Antibody substitutions against a eukaryotic acylphosphatase

The site on this acylphosphatase poses a mixed chemical problem. Its helices and loops put aromatic and aliphatic side chains beside histidines, charged groups and exposed backbone, so a binder must cover nonpolar surface while supplying partners for the polar groups it buries. All structures and binding effects here are predicted by computation, and none is measured.

Target sequence: METGGGDCVSRGAGQDLVAVVFEVHGRVQGVFFRVHTQEHAQHLGLTGWVQNMPGGTVKGEAEGPSAQVEKMLHWLRHVGSPQSRIDQLDILEKKSIAQRNYSSFEIIRKKRA

Starting antibody Fv: VH: QVQLVQSGAEVKKPGSSVKVSCKASGGSLKHLPVSWVRQAPGQGLEWMGWIIPPFGLTNYAQKFQGRVIITADESSNTAYMELNSLKSEDTAVYYCAKKIYEPADGGDDDNYKIDVIWGQGTMVTVSS VL: DIVLTQTPLSLPVSLGDQASISCRSSQSLLDSDDDNQLHWYLQKPGQSPKLLIYKASNRASGVPDRFSGSGSGTDFTLKISRVEAEDLGVYFCSQTLPGSPVTFGAGTKLELK

Predicted starting complex, target first:
Amino acid sequence: METGGGDCVSRGAGQDLVAVVFEVHGRVQGVFFRVHTQEHAQHLGLTGWVQNMPGGTVKGEAEGPSAQVEKMLHWLRHVGSPQSRIDQLDILEKKSIAQRNYSSFEIIRKKRA
Amino acid sequence: QVQLVQSGAEVKKPGSSVKVSCKASGGSLKHLPVSWVRQAPGQGLEWMGWIIPPFGLTNYAQKFQGRVIITADESSNTAYMELNSLKSEDTAVYYCAKKIYEPADGGDDDNYKIDVIWGQGTMVTVSS
Amino acid sequence: DIVLTQTPLSLPVSLGDQASISCRSSQSLLDSDDDNQLHWYLQKPGQSPKLLIYKASNRASGVPDRFSGSGSGTDFTLKISRVEAEDLGVYFCSQTLPGSPVTFGAGTKLELK
């Protein structure tokens, strides 16, 4: 049985909202990393996006309460999808925000060039 | 692939508690939530809650809030559901379940199949 | 909670019949990826539920092609083109829309006339 949502934690209508831009290195493409990322972000009540990058990494942005964002970062650094190997998590930007820029957590698919 | 094996049937008195285990093999419980669902005899399915093991994060259906505790032990790859203050209407088969993603034809993470793996069920009978 | 209403609750058939089961949702089950988070399970007597169809129309592995799902938003249908003896049991729809608790329909018992 899969879960229906991540709303045991509210979507962060209060103070303490942060946004983090991250990039994950390793064997993280072709291993369902993005769908697992999206599911966990949704369960944590986070918004943002995640995307496979041309160089083989996974990049994204997560917005929400600081505590929940830290849980997401822990997952990205230490857990990942079953077949992934996480070599490194880079935090490219981390900042406090007054309100969210995204209404959901989405997987970004690039247009084919 | 992933299999979920639950603890054996239990007979309980009203007012007591039960703790059902769900041990995974062929894959780790840590990568996606583990859900608990019950089914009273002759009745439909009722979702009780889930846990995301690495977060220790739980979500309980409102009906069970305050009576259910879902936990997980990563070292033994086992999830647990404890239901307290048992009543006769808690007589049911209790299941654990977990979603998995599988490769589909075409072979990338945008082209996948989903399955849900269920434990065999644990009958809990509550009678005086 | 999102209410799923299945009709009929009992569906008597002869082997070889076509069967059709409806599931209606109290709200749209389209997520932000435009996937319908509506799934179908079969529970045979004495067994755990087994996933048949996920996201309205996709067959799970090992599910025969006589099973098909259709619908979008709030109205969904499961069809069995030619009922076989192993298809008898109770069919449930379930929804996993992010942000909501998981719910199930009450079930449709497929049984011999």

Antibody residues are marked HC (heavy chain) or LC (light chain), and unmarked residues belong to the target. Numbering runs sequentially along each chain. Each design is made from, and compared with, the incumbent, the best design so far.

Design 1. HC Pro54 to Val in CDR-H2, with LC Pro98 to Ile in CDR-L3, comes out ahead in the prediction. HC Val54 keeps the proline's contact with target Val79 and adds Trp75, while LC Ile98 keeps Gln42 and adds Thr3. The branched side chains plausibly cover more nonpolar surface, though their contributions cannot be separated. Both enter the incumbent.

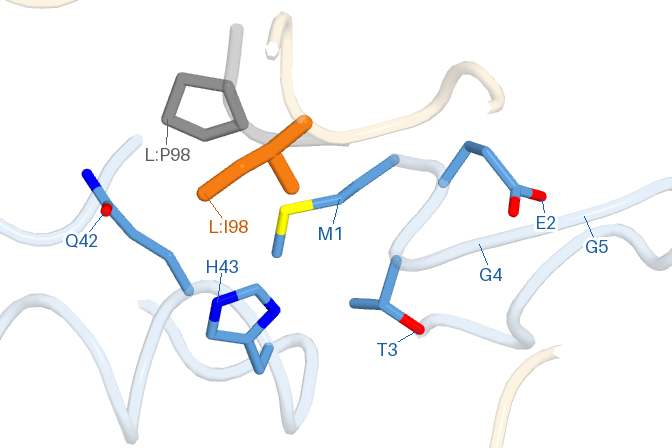
LC Pro98 to Ile near target Thr3, Gln42 and His43, with the old side chain gray, the new one orange and target residues blue. In every panel, a dashed line is a polar contact in that particular model; the description keeps to bonds found in a majority of the models.

Design 2. HC His31 to Tyr in CDR-H1, with HC Leu57 to Tyr in CDR-H2, scores below the incumbent. HC Tyr31 lies against the target from Val79 to Pro82 but lacks the histidine's hydrogen bond to the Gly80 backbone. HC position 57 remains marginal. Elsewhere, contacts form with target Met1 and Glu2, while those gained at Trp75 and held at Gln42 by HC Val54 and LC Ile98, respectively, disappear. The added bulk may unsettle the fit.

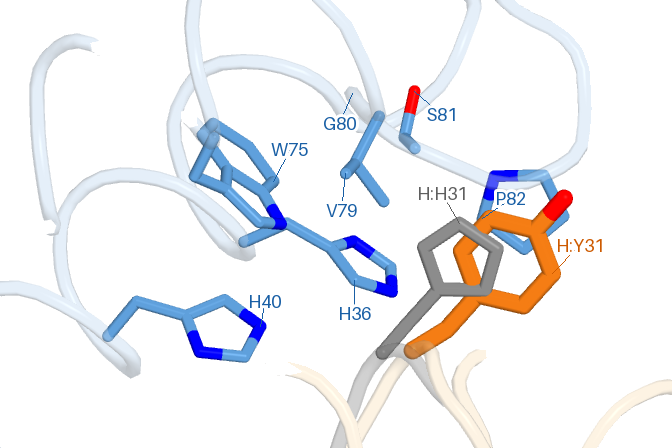
HC His31 to Tyr beside target His40, Val79, Gly80, Ser81 and Pro82.

Design 3. HC Asp110 to Ser and HC Tyr112 to Asn, both in CDR-H3, are together disfavored by the calculation. The aspartate's salt bridges to target Arg34 and Arg109 give way to one backbone hydrogen bond with Arg109. HC Asn112 keeps Phe32 but loses Val35. Leaving two arginines with less compensating charge is a plausible cost, although packing changes too.

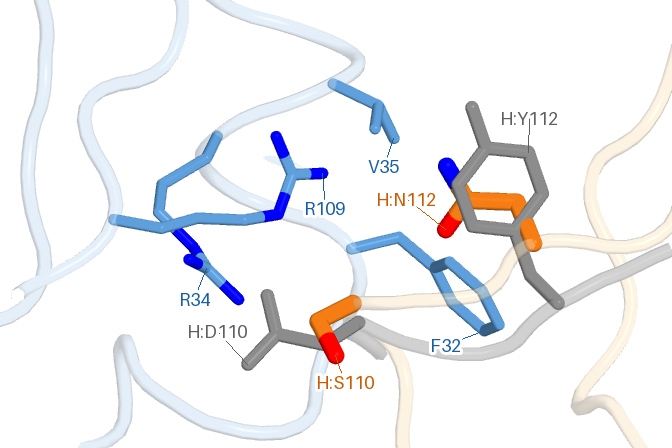
HC Asp110 to Ser and HC Tyr112 to Asn near target Phe32, Arg34, Val35 and Arg109.

Design 4. LC Ser100 to Asn in CDR-L3 scores about level with the incumbent. The serine has no persistent contact, and the asparagine only grazes target Thr3. A salt bridge from HC Lys99 to Glu2 and packing of LC Val102 on Thr3 appear without evident benefit. The serine stays.

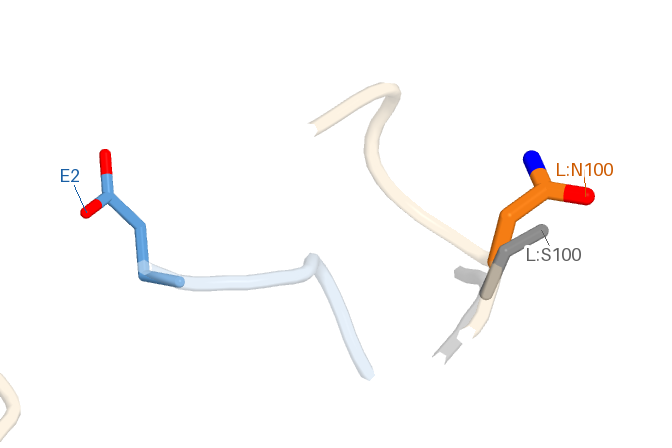
LC Ser100 to Asn near target Glu2.

Design 5. HC Tyr101 to Lys and HC Tyr112 to Arg, both in CDR-H3, come out far behind in the prediction. In the incumbent, both rings rest on target Phe32 and Val35, and HC Tyr101 also contacts His36 and hydrogen bonds to Glu39. The variant yields no reliable pose, so its contacts are unknown. Flexible cations probably replace aromatic rings poorly on this largely nonpolar patch.

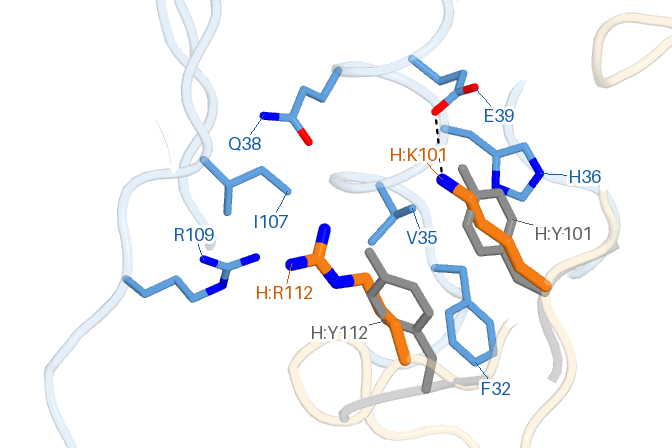
HC Tyr101 to Lys and HC Tyr112 to Arg, with target Phe32, Val35, His36 and Glu39.

Design 6. With LC Ile98 to Leu, the calculation shows no clear preference. Leucine holds the contact with target Gln42 and gives up Thr3, suggesting that Thr3 matters little and either aliphatic shape serves. The incumbent keeps isoleucine.

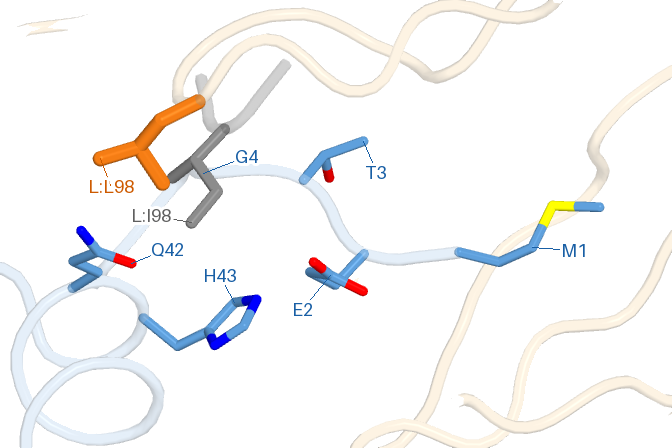
LC Ile98 to Leu near target Thr3, Gln42 and His43.

Design 7. LC Gly99 to Phe in CDR-L3 leaves the prediction essentially unchanged. The ring reaches target Cys8, whereas glycine has no regular partner. Cys8 adjoins a glycine-rich, possibly mobile N-terminal stretch, which may explain why the contact earns nothing. The substitution is not kept.

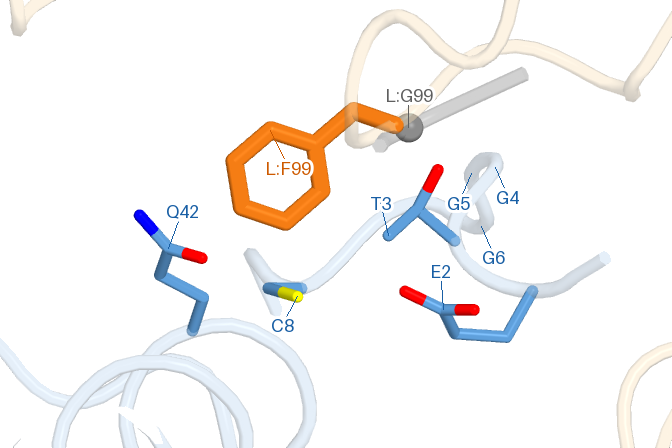
LC Gly99 to Phe beside target Glu2 to Gly6, Cys8 and Gln42.

Design 8. HC Asn59 to Lys in CDR-H2, with HC Tyr101 to Thr, is strongly disfavored by the calculation. HC Lys59 loses the asparagine's hydrogen bonds to the backbone of target Gly4 and Gly5. HC Thr101 only skims Phe32, Val35 and His36, and the Glu39 hydrogen bond is gone. Both designs lacking this tyrosine fall far behind, which points to its importance, though each carries a second substitution.

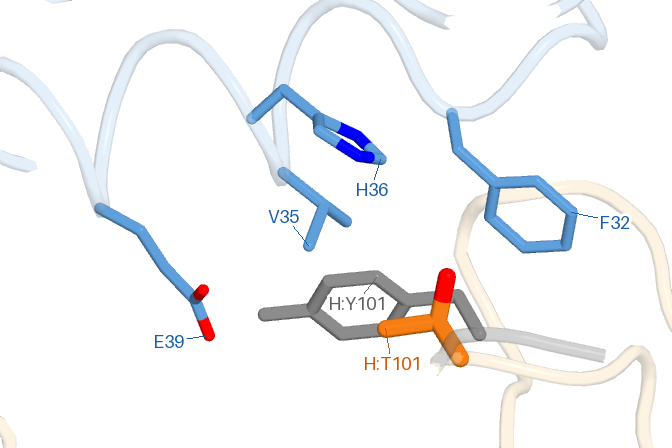
HC Tyr101 to Thr facing target Phe32, Val35, His36 and Glu39.

Design 9. HC Phe55 to Thr in CDR-H2, combined with LC Ser100 to Asn, scores below the incumbent. The phenylalanine spans target His40, Leu44, Lys71 and Trp75, whereas threonine reaches only Lys71. HC His31 also loses its backbone hydrogen bond to His40, and HC Val54 leaves Trp75. LC Asn100 brushes Gly4 and Gly5 and was neutral alone, so the missing ring is the likely cause.

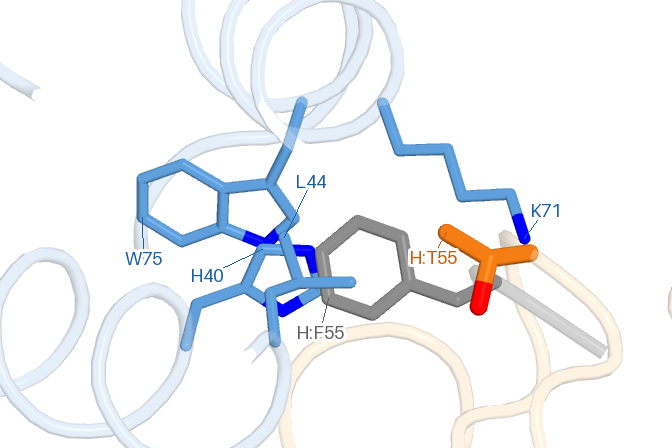
HC Phe55 to Thr among target His40, Leu44, Lys71 and Trp75.

Design 10. The calculation favors HC Pro103 to Tyr in CDR-H3 together with LC Gly99 to Asn. HC Tyr103 preserves the proline's packing on target Phe32 and adds a hydrogen bond to the Gly30 backbone, suiting a loop that offers both a ring and exposed peptide groups. LC Asn99 makes only slight contact with Asp7. The tyrosine is the likelier contributor, but is not tested alone. Both join the incumbent.

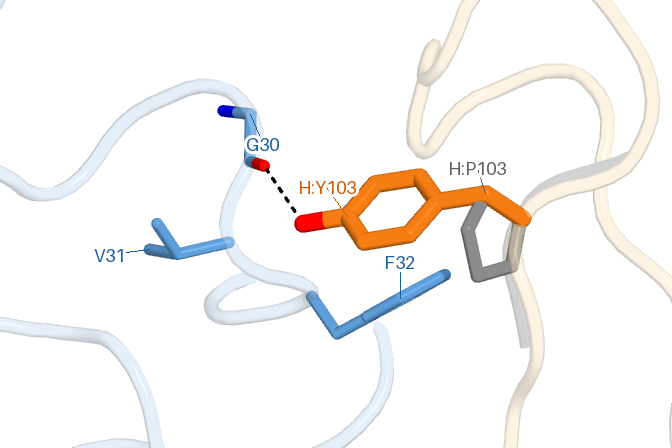
HC Pro103 to Tyr beside target Gly30, Val31 and Phe32.

Design 11. LC Val102 to Ile in CDR-L3 comes out about even in the prediction. Neither side chain touches the target consistently. The pose shifts, a movement that the contacts do not explain, and valine is retained.

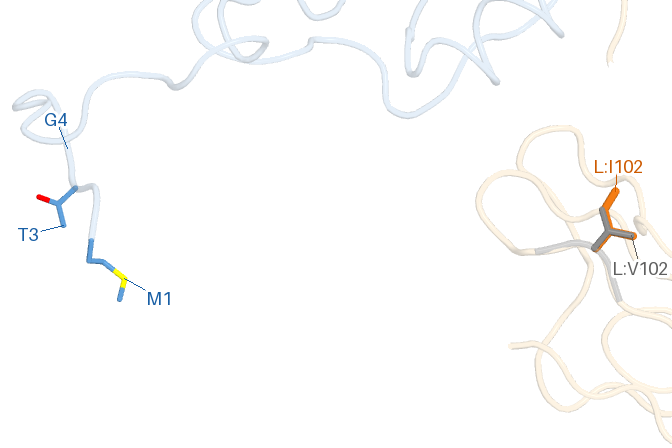
LC Val102 to Ile near target Met1, Thr3 and Gly4.

Design 12. HC Leu32 to Arg in CDR-H1, with HC Phe55 to Val, comes out behind in the prediction. The arginine keeps target His36 and replaces packing on Glu39 with salt bridges to Glu39 and Glu2. HC Val55 retains only His40. Neighbors pick up some packing, but the His40 backbone bond from HC His31 and the Trp75 contact of HC Val54 vanish, as in design 9. The new ion pairs apparently cannot offset the lost ring.

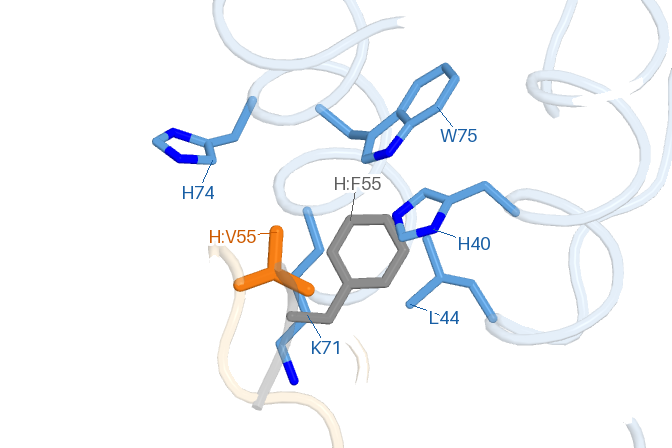
HC Phe55 to Val among target His40, Leu44, Lys71 and Trp75.

Design 13. HC His31 to Asn scores above the incumbent. Asparagine keeps the hydrogen bond to the target's Gly80 backbone, adds one to Trp75, and packs on His36 and His40 instead of Pro82. HC Leu32 takes over the backbone hydrogen bond to His40 and packs there too. The compact amide seems to reach polar partners that the tyrosine of design 2 misses. This design becomes the incumbent.

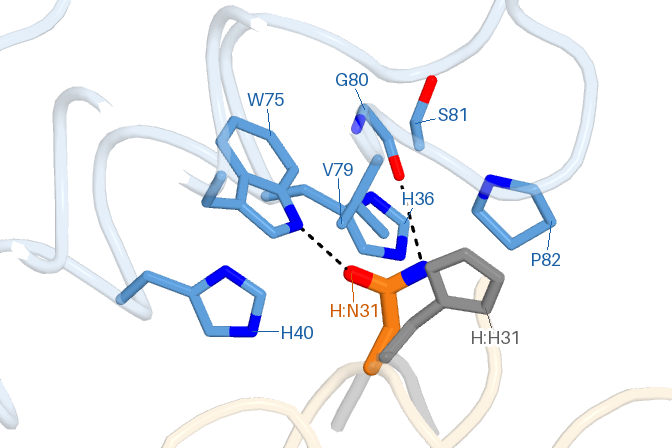
HC His31 to Asn near target His36, His40, Trp75, Gly80 and Pro82.

Design 14. HC Glu102 to Phe with HC Asp109 to Gly, both in CDR-H3, scores far below the incumbent. The glutamate only grazes target Phe32, but the aspartate hydrogen bonds to the backbone of Gly30, Val31 and Phe32 and forms a salt bridge with Arg34. No dependable pose emerges for the variant. Losing that network is the probable cause, although the new phenylalanine may contribute.

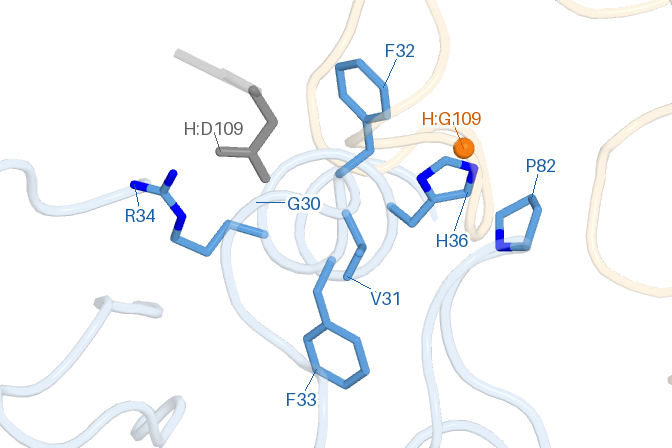
HC Asp109 to Gly, laid onto the earlier design's pose, with target Gly30, Val31, Phe32 and Arg34.

Design 15. HC Tyr112 to Gly is neither favored nor disfavored by the calculation. Packing on target Phe32 and Val35 shrinks to a light touch on Phe32. The ring thus looks dispensable in this background, which shifts suspicion in designs 3 and 5 toward the loss of HC Asp110 and HC Tyr101. The incumbent stands.

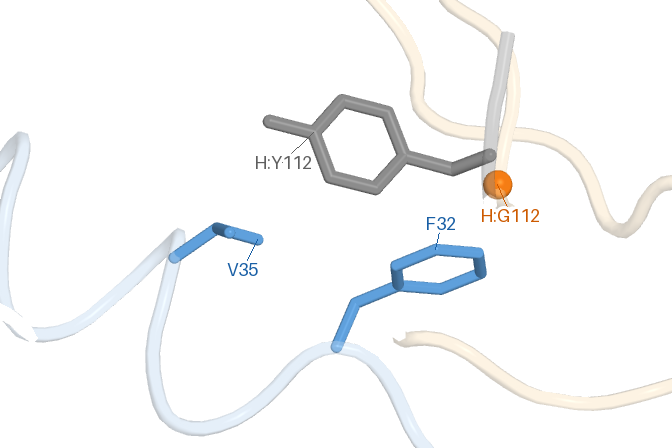
HC Tyr112 to Gly beside target Phe32 and Val35.

Design 13 is the best overall. It carries HC Asn31, HC Val54, HC Tyr103, LC Ile98 and LC Asn99, has a confidently modelled interface, and comes out far ahead of the starting antibody in the prediction.

Final sequences: VH: QVQLVQSGAEVKKPGSSVKVSCKASGGSLKNLPVSWVRQAPGQGLEWMGWIIPVFGLTNYAQKFQGRVIITADESSNTAYMELNSLKSEDTAVYYCAKKIYEYADGGDDDNYKIDVIWGQGTMVTVSS VL: DIVLTQTPLSLPVSLGDQASISCRSSQSLLDSDDDNQLHWYLQKPGQSPKLLIYKASNRASGVPDRFSGSGSGTDFTLKISRVEAEDLGVYFCSQTLINSPVTFGAGTKLELK

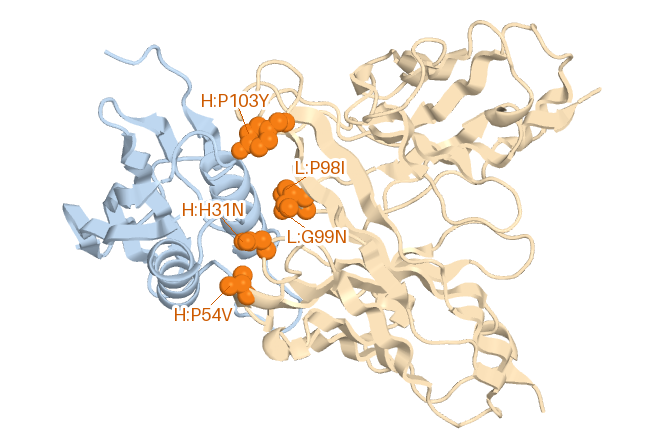
The final complex, with the target pale blue, the binder pale orange and side chains that differ from the start as orange spheres.

Against this target, the predictions favor two aromatic anchors: tyrosine at HC 101, covering target Phe32, Val35 and His36 while hydrogen bonding to Glu39, and phenylalanine at HC 55, spanning His40, Leu44, Lys71 and Trp75. They also favor aspartates at HC 109 and HC 110, facing the Gly30 to Phe32 backbone, Arg34 and Arg109. These preferences are largely inferred from paired substitutions.

The best-isolated gain is a small amide at HC 31 that hydrogen bonds to Trp75 and Gly80. The favored designs also place valine at HC 54 against Trp75 and Val79, tyrosine at HC 103 beside Gly30 and Phe32, and isoleucine or leucine at LC 98 against Gln42. The predictions argue against shrinking either anchor, putting a cation on the Phe32 patch, or removing the aspartates, and they show little return from extra contacts with the target's N-terminal stretch.